The target is a DUF4649 domain-containing protein from Enterococcus, or possibly one domain of it.

Target sequence: MLEIHYLKNGSKEIATVESPERFLASQYLEVPPFEDHYPVEEVFLDGKRITLRDRTISGLFNYLNTK

Starting nanobody, numbered sequentially along the chain: QVQLVESGGGLVQAGGSLRLSCAASGYTSSINIMGWFRQAPGKEREGVAAMFSARDLPLYADSVKGRFTISRDKGKNTVYLQMDSLKPEDTATYYCAAVSSGTFFRASKQWGQGTQVTVSS

Predicted starting complex, target first:
């Protein structure tokens, strides 16, 4: 379970995504539900906080697309 | 610059199979994602399958799950799309796409010229 705390046009939003794989597929293969530039305040994977070097949706994408 | 060349398209009867290939050449050292998109006449281009090389992770659109399989050459610059149980709805031009991990635009895709797949009933 991926939990994403992000800003959409300055408004705080929280989204849950079933898995990192579902997020990657949605952003790459489909109409992405998140714009790449949205700031990310916090992200949790299975309850564990993830520290992002690039605190945006695109930074999250690149983080999840690594081992 | 990366050049992508698709092959393996053709005409096949419904229920049949085809295998597409996409070979990458040029500046390929940092390609991180290779995948397949398709576009039927009058429709928007849609994602089909992708290989996320760093994770060795194949991902699929729901419409092709269980019927299509993406795989890669151990040489890392060629991906294949095995298409089984083909339906007339799979008729489209299939495009190979690649994204390099070092690019400023990780969602920026390099595109091939496409290969036609036609599935007749």
């Amino acid at each position: 379970m991926l939990e994403i705390h992000y800003l959409k046009n300055g408004s705080k939003e929280i989204a849950t995504v079933e898995s990192p794989e579902r997020f990657l597929a949605s952003q790459y293969l489909e109409v992405p539900p998140f714009e790449d530039h949205y700031p990310v305040e916090e992200v949790f994977l299975d309850g564990k906080r993830i520290t992002l070097r690039d605190r945006t949706i695109s930074g999250l994408f690149n983080y999840l697309n690594t081992k | 610059q990366v050049q992508l060349v698709e092959s393996g398209g053709g005409l096949v009867q419904a229920g049949g199979s085809l295998r597409l290939s996409c070979a990458a050449s040029g500046y390929t050292s940092s390609i991180n994602i290779m995948g397949w998109f398709r576009q039927a006449p009058g429709k928007e281009r849609e994602g089909v399958a992708a290989m996320f090389s760093a994770r060795d992770l194949p991902l699929y659109a729901d419409s092709v799950k269980g019927r299509f399989t993406i795989s890669r050459d151990k040489g890392k610059n060629t991906v294949y799309l095995q298409m089984d149980s083909l339906k007339p709805e799979d008729t489209a031009t299939y495009y190979c796409a690649a994204v390099s991990s070092g690019t400023f635009f990780r969602a920026s895709k390099q595109w091939g010229q496409g290969t036609q797949v036609t599935v007749s009933s």

Every structure and outcome described here is a computed view of the interface, and none is a laboratory measurement.

The first trial places R106Y in the binder, giving a variant likely on par with the starting design. The CDR3 arginine only grazes the target's D36, and the tyrosine finds no lasting partner. Losing the positive charge seems to cost little where it is so weakly engaged, and the starting design remains the incumbent.

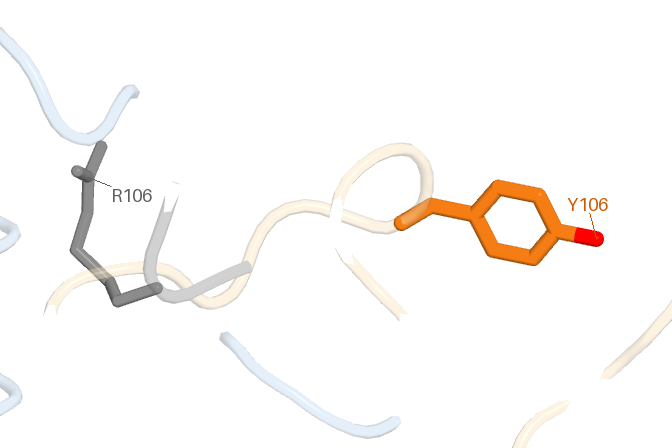
R106Y, with the old side chain in gray and the new in orange; target residues, blue in these close-ups, are too distant to appear here. Only one of the repeated predictions is pictured each time, with dashes for its possible hydrogen bonds; some don't hold up in repeat predictions, and the text doesn't count them.

The predicted effect of K109R on affinity is beneficial. In CDR3, the lysine rests against the target's Y28. Arginine keeps that contact and adds a hydrogen bond to the Y28 backbone, while the binder's R106 gains one to the backbone of target Q27. The longer reach and extra donors of the guanidinium group probably suit the backbone carbonyls of this helix. K109R joins the incumbent.

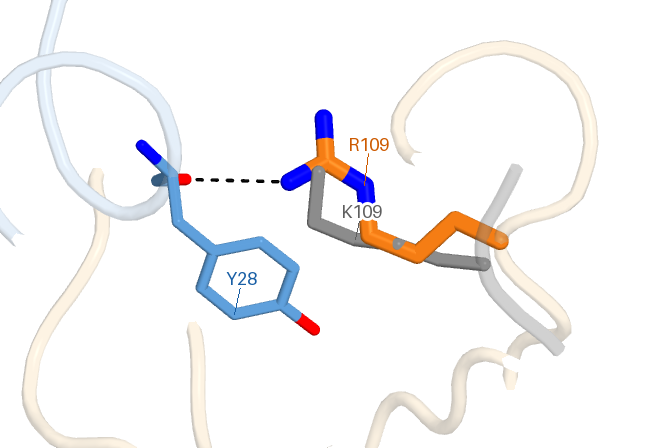
K109R beside the target's Y28.

Against the target, the L57V variant is predicted to perform worse than the incumbent. The CDR2 leucine lies against the target's E21, which the shorter valine no longer holds. The binder's R55 also loses its packing with target N65. Although framework residue F37 gains contact with target L29, the loss of reach in CDR2 appears to matter more, and leucine stays.

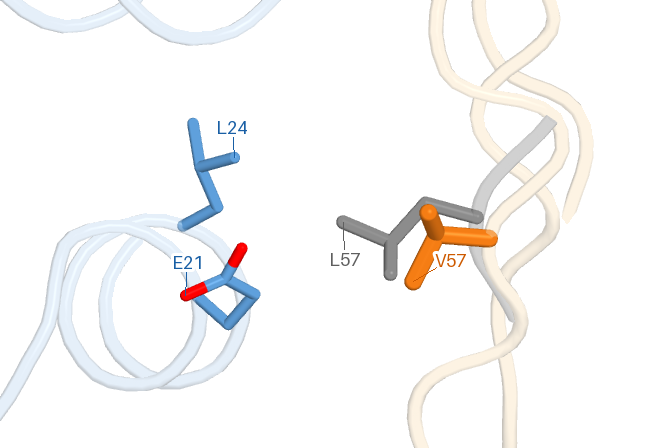
L57V with the target's E21 and L24.

With F104L, the binder is expected to underperform the incumbent. Both side chains at this CDR3 position merely brush the target's D36 and S58, so the contacts do not explain the difference. Phenylalanine is retained.

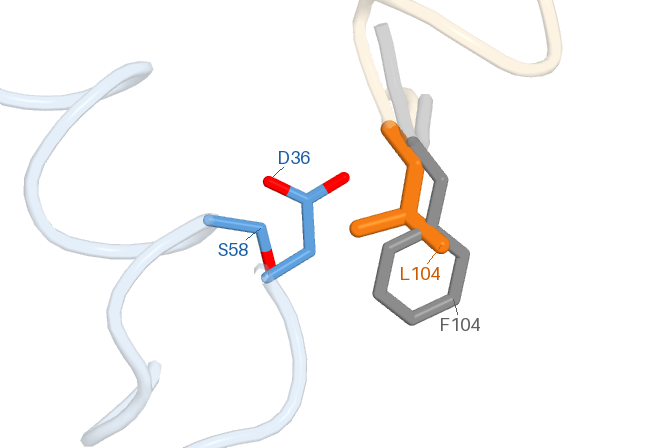
F104L with the target's D36 and S58.

The next trial is L59Q, and modelled binding drops. The CDR2 leucine covers L24 and A25 on a target helix. Glutamine keeps A25, reaches L29 and forms a hydrogen bond with S26, but gives up L24, and the binder's R106 loses contact with target P32. The new polar bond is probably poor compensation for removing a hydrophobic side chain from a hydrophobic patch. The substitution is dropped.

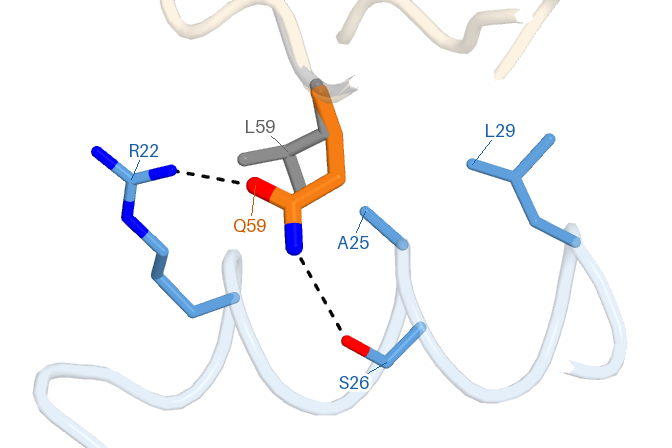
L59Q with the target's R22, A25, S26 and L29.

N32H is predicted to destabilize the complex. Asparagine at this CDR1 position barely reaches the target's N65, and histidine makes only glancing contact with N65 and T66. Such marginal contacts offer no clear reason for the loss, and the incumbent stands.

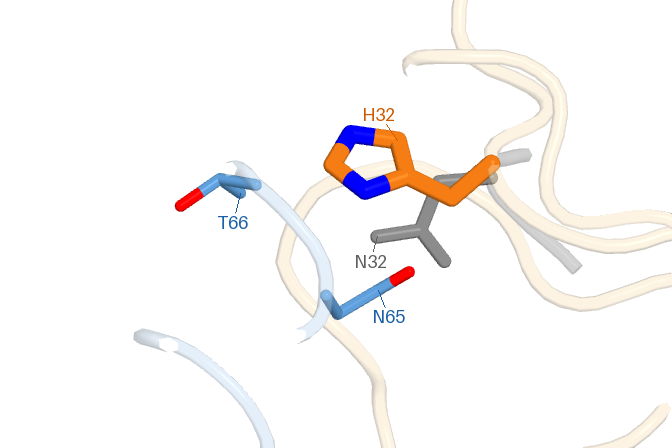
N32H near the target's N65 and T66.

R55I likely makes a better binder than the incumbent. The CDR2 arginine forms a salt bridge with the target's E21, donates a hydrogen bond to the backbone of L64, and lies against N65 and T66. Isoleucine surrenders the polar bonds and settles against the target loop formed by N65, T66 and K67. Exposed salt bridges often contribute little, because water competes for both partners. A compact, uncharged side chain may also be cheaper to immobilize and better suited to the neighborhood of a lysine. The incumbent now carries R55I/K109R.

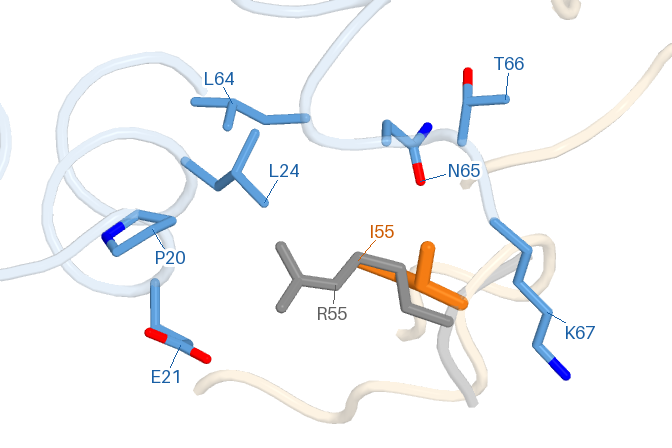
R55I with the target's E21, L24 and L64 through K67 among the surrounding residues.

The expected effect of F104R on affinity is strongly detrimental. In the incumbent, the binder's F104 now rests on the target's D36. An arginine might seem a natural partner for that aspartate, yet the variant yields no reliable binding pose, so its contacts cannot be interpreted. Since leucine also does worse here, the aromatic ring itself may be what matters. It is kept.

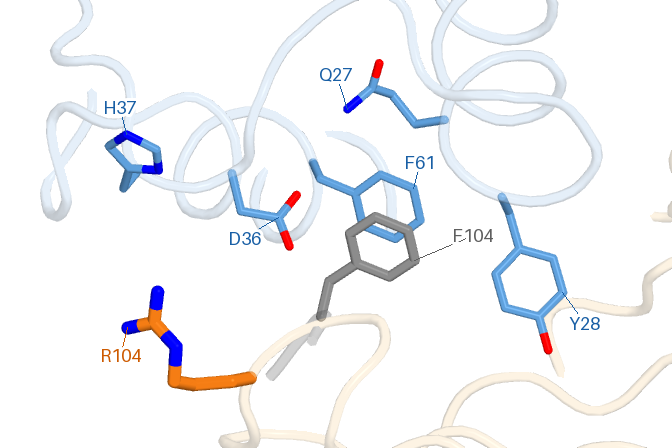
F104R laid onto the earlier pose, with the target's Q27, Y28, D36, H37 and F61.

The D56G variant is predicted to perform far worse than the incumbent. Neither residue at this CDR2 position holds on to the target, but the neighbors rearrange. The binder's I55 leaves target N65 and T66 for E21, and its L57 loses E21, while its I33 and A54 pick up N65. Glycine allows much more backbone freedom, so the aspartate probably helps maintain the loop shape that presents I55 and L57. It stays in place.

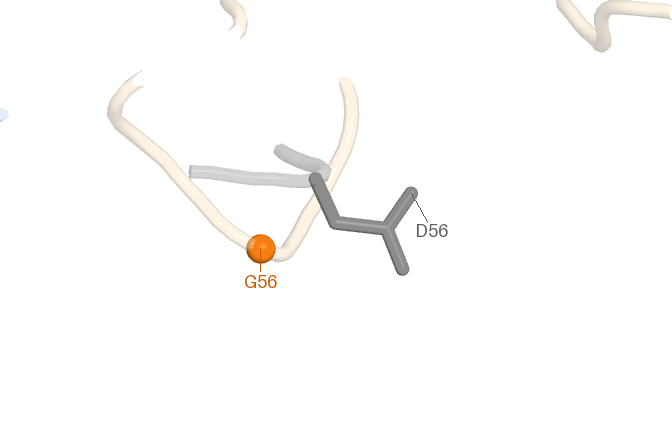
D56G, with no target residue close enough to be drawn.

Carrying N32Q, the binder is expected to underperform the incumbent. Glutamine preserves the amide and lengthens the side chain, but like asparagine it only skims the target's N65. The contacts again leave the loss unexplained, although both replacements tried so far are larger than the asparagine, which is retained.

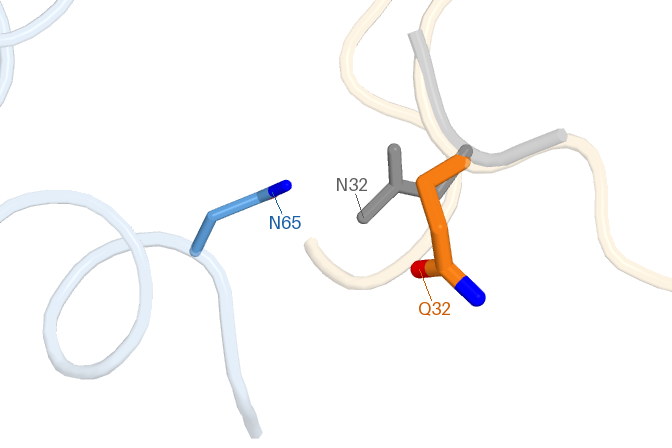
N32Q near the target's N65.

With A54L, modelled binding falls sharply. Alanine and leucine at this CDR2 position both make only slight contact with the target's N65 and K67. The added bulk gains no firm packing and may disturb the loop next to the binder's I55, though the contacts do not show this. Alanine stays.

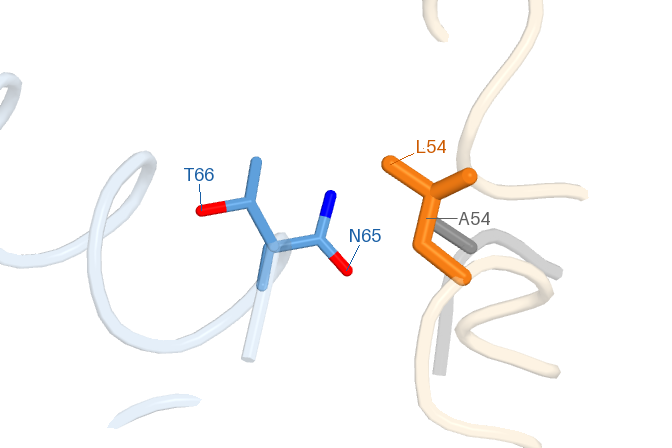
A54L near the target's N65 and T66.

F105Y is predicted to leave the stability of the complex about unchanged. The CDR3 phenylalanine scarcely meets the target's D36, whereas tyrosine forms hydrogen bonds with Q27 and D36 and packs against both, as well as S58 and F61. The richer contacts bring no evident advantage, perhaps because the new bonds only replace those these polar groups would make with water. The incumbent is unchanged.

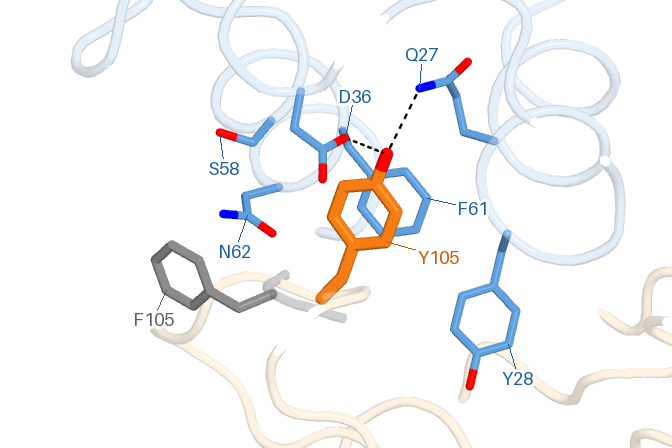
F105Y with the target's Q27, Y28, D36, S58, F61 and N62.

L59F likely makes a much poorer binder than the incumbent. The binder's leucine lies against the target's E21, L24 and A25. Phenylalanine contacts R22, A25 and L29 instead, and the binder's F52 loses its hold on target F61. Hydrophobicity alone is evidently not enough. Both glutamine and phenylalanine abandon L24, which suggests that leucine has the shape to fit this face of the helix, and it is kept.

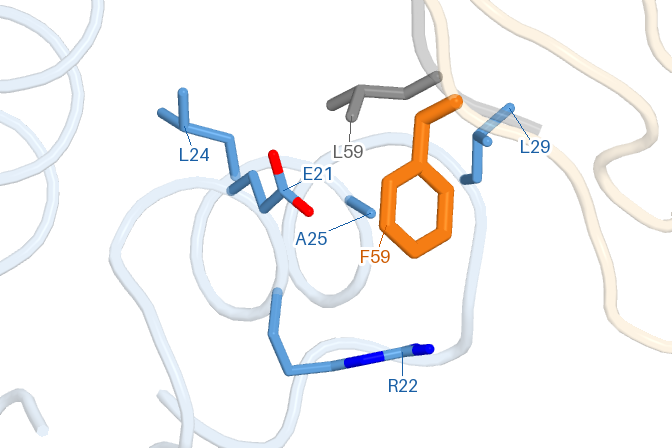
L59F with the target's E21, R22, L24, A25 and L29.

The computed effect of P58T on affinity is favorable. Neither proline nor threonine at this CDR2 position makes a persistent contact with the target, so any explanation is indirect. Removing the proline ring relaxes a backbone constraint between the binder's L57 and L59 and may let them sit more comfortably. The incumbent becomes R55I/P58T/K109R.

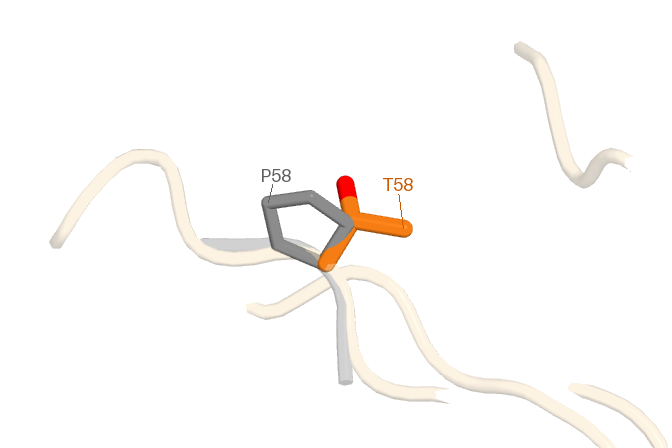
P58T, with no target residue near enough to appear.

Against the target, the I33V variant is expected to fare far worse than the incumbent. The CDR1 isoleucine spans the target's aromatic Y28 and F61, while valine, one methyl group shorter, reaches only Y28. Contacts appear elsewhere, including a hydrogen bond from the backbone of binder A97 to target Y28, but they do not rescue the variant. Bridging the two rings appears important, and isoleucine stays.

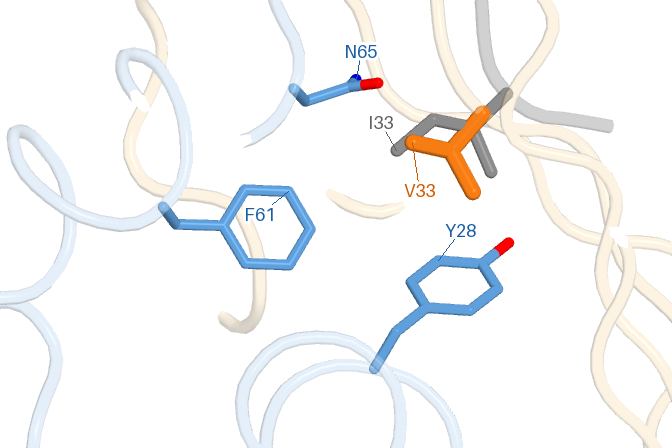
I33V with the target's Y28, F61 and N65.

When N32H is assessed on the current incumbent, it is again predicted to underperform. This time histidine forms a hydrogen bond with the target's N65, which asparagine hardly touches. The bond does not account for the result, and a cost in fitting a larger residue into CDR1 is one possibility. Asparagine is retained.

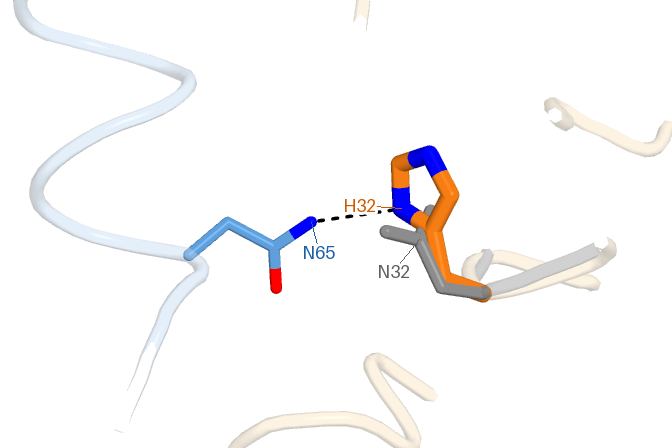
N32H beside the target's N65.

F105Y is also tried on this incumbent, and modelled binding holds steady. Phenylalanine here packs against the target's D36. Tyrosine forms hydrogen bonds with Q27 and D36 and extends its packing across Q27, Y28, S58 and F61, but the binder's R106 loses its bond to the Q27 backbone. Gains and losses may cancel, and the substitution is not adopted.

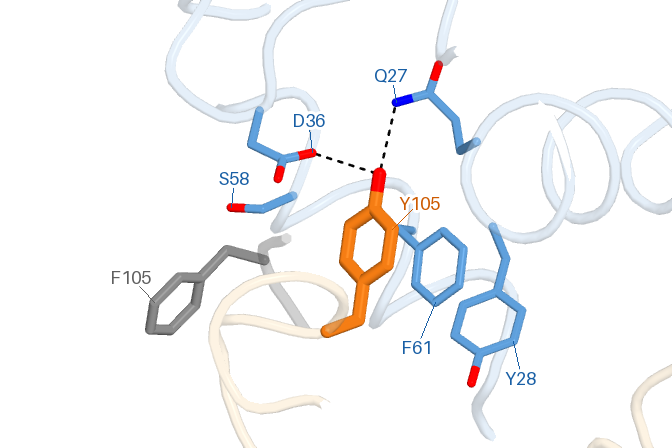
F105Y with the target's Q27, Y28, D36, S58 and F61.

F52N is predicted to destabilize the complex severely. The CDR2 phenylalanine contacts the target's L24, Y28, F61 and N65, a largely hydrophobic cluster. With the small, polar asparagine, no dependable pose emerges. The ring probably serves as a central anchor, and it remains.

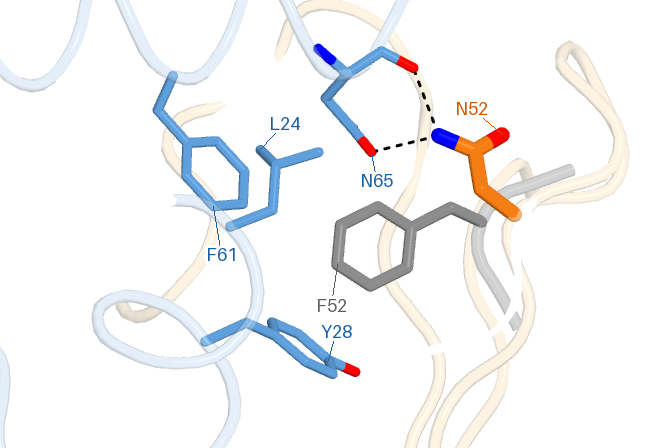
F52N with the target's L24, Y28, F61 and N65.

T103S gives a binder likely on par with the incumbent. Threonine and serine at this CDR3 position both just graze the target's N62, so the methyl group that distinguishes them seems to contribute little. Threonine is kept.

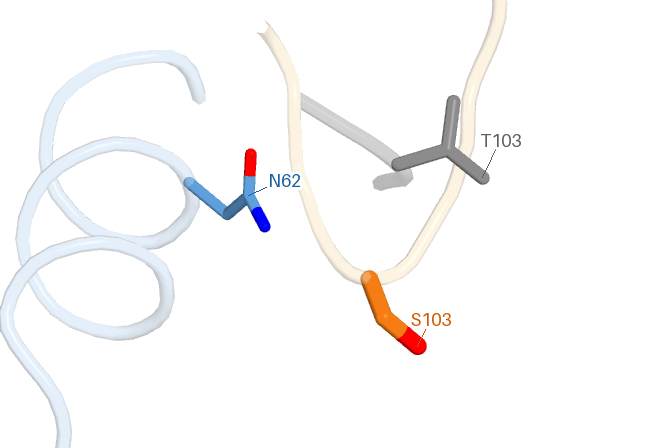
T103S near the target's N62.

The best design overall is R55I/P58T/K109R. It is predicted to bind far better than the starting nanobody, and its interface is modelled with confidence.

Final sequence: QVQLVESGGGLVQAGGSLRLSCAASGYTSSINIMGWFRQAPGKEREGVAAMFSAIDLTLYADSVKGRFTISRDKGKNTVYLQMDSLKPEDTATYYCAAVSSGTFFRASRQWGQGTQVTVSS

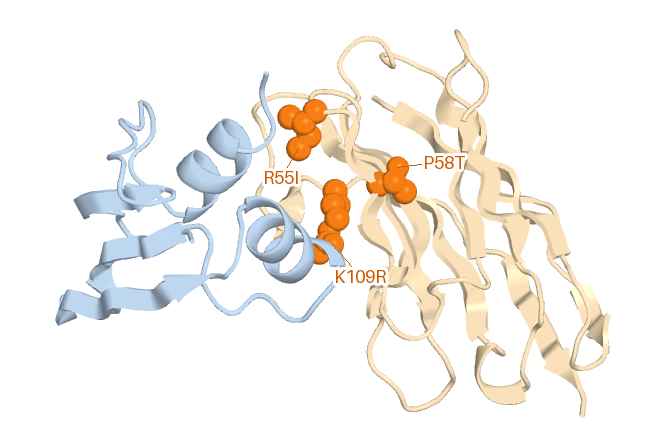
The final complex, with the target in pale blue, the binder in pale orange and the substituted side chains as orange spheres.

The predictions favor a binder that closely covers the target's hydrophobic surface around L24, A25, Y28, L29 and F61. Y28 is the hub, contacted in the final design by the binder's I33, F37, A50, F52, V99, F104 and R109. Isoleucine at binder position 33 and the aromatic rings at 52 and 104 also reach target F61, and every replacement tried at these positions does worse. Along the same target helix as Y28, the preference is for leucine at binder position 57, long enough to reach E21, and at 59, shaped to fit L24 and A25.

Around this core, the predictions favor isoleucine over arginine at binder position 55, against the target's N65 loop, and arginine over lysine at 109, where it bonds to the Y28 backbone. The binder's G47 makes a backbone hydrogen bond with target L29, and its R106 engages Q27, P32 and D36, although neither interaction is tested directly in the final design. Residues with little or no target contact matter too: the binder does best with N32, A54, D56 and T58, while conservative changes at 103 and 105 make little difference.

The changes to avoid, on these predictions, are shortening the hydrophobic side chains or making them polar, adding bulk at binder positions 32, 54 or 59, and placing glycine at 56. An extra hydrogen bond or a possible charge pair is not in itself a sign of a better design, especially if it comes at the expense of close hydrophobic fit.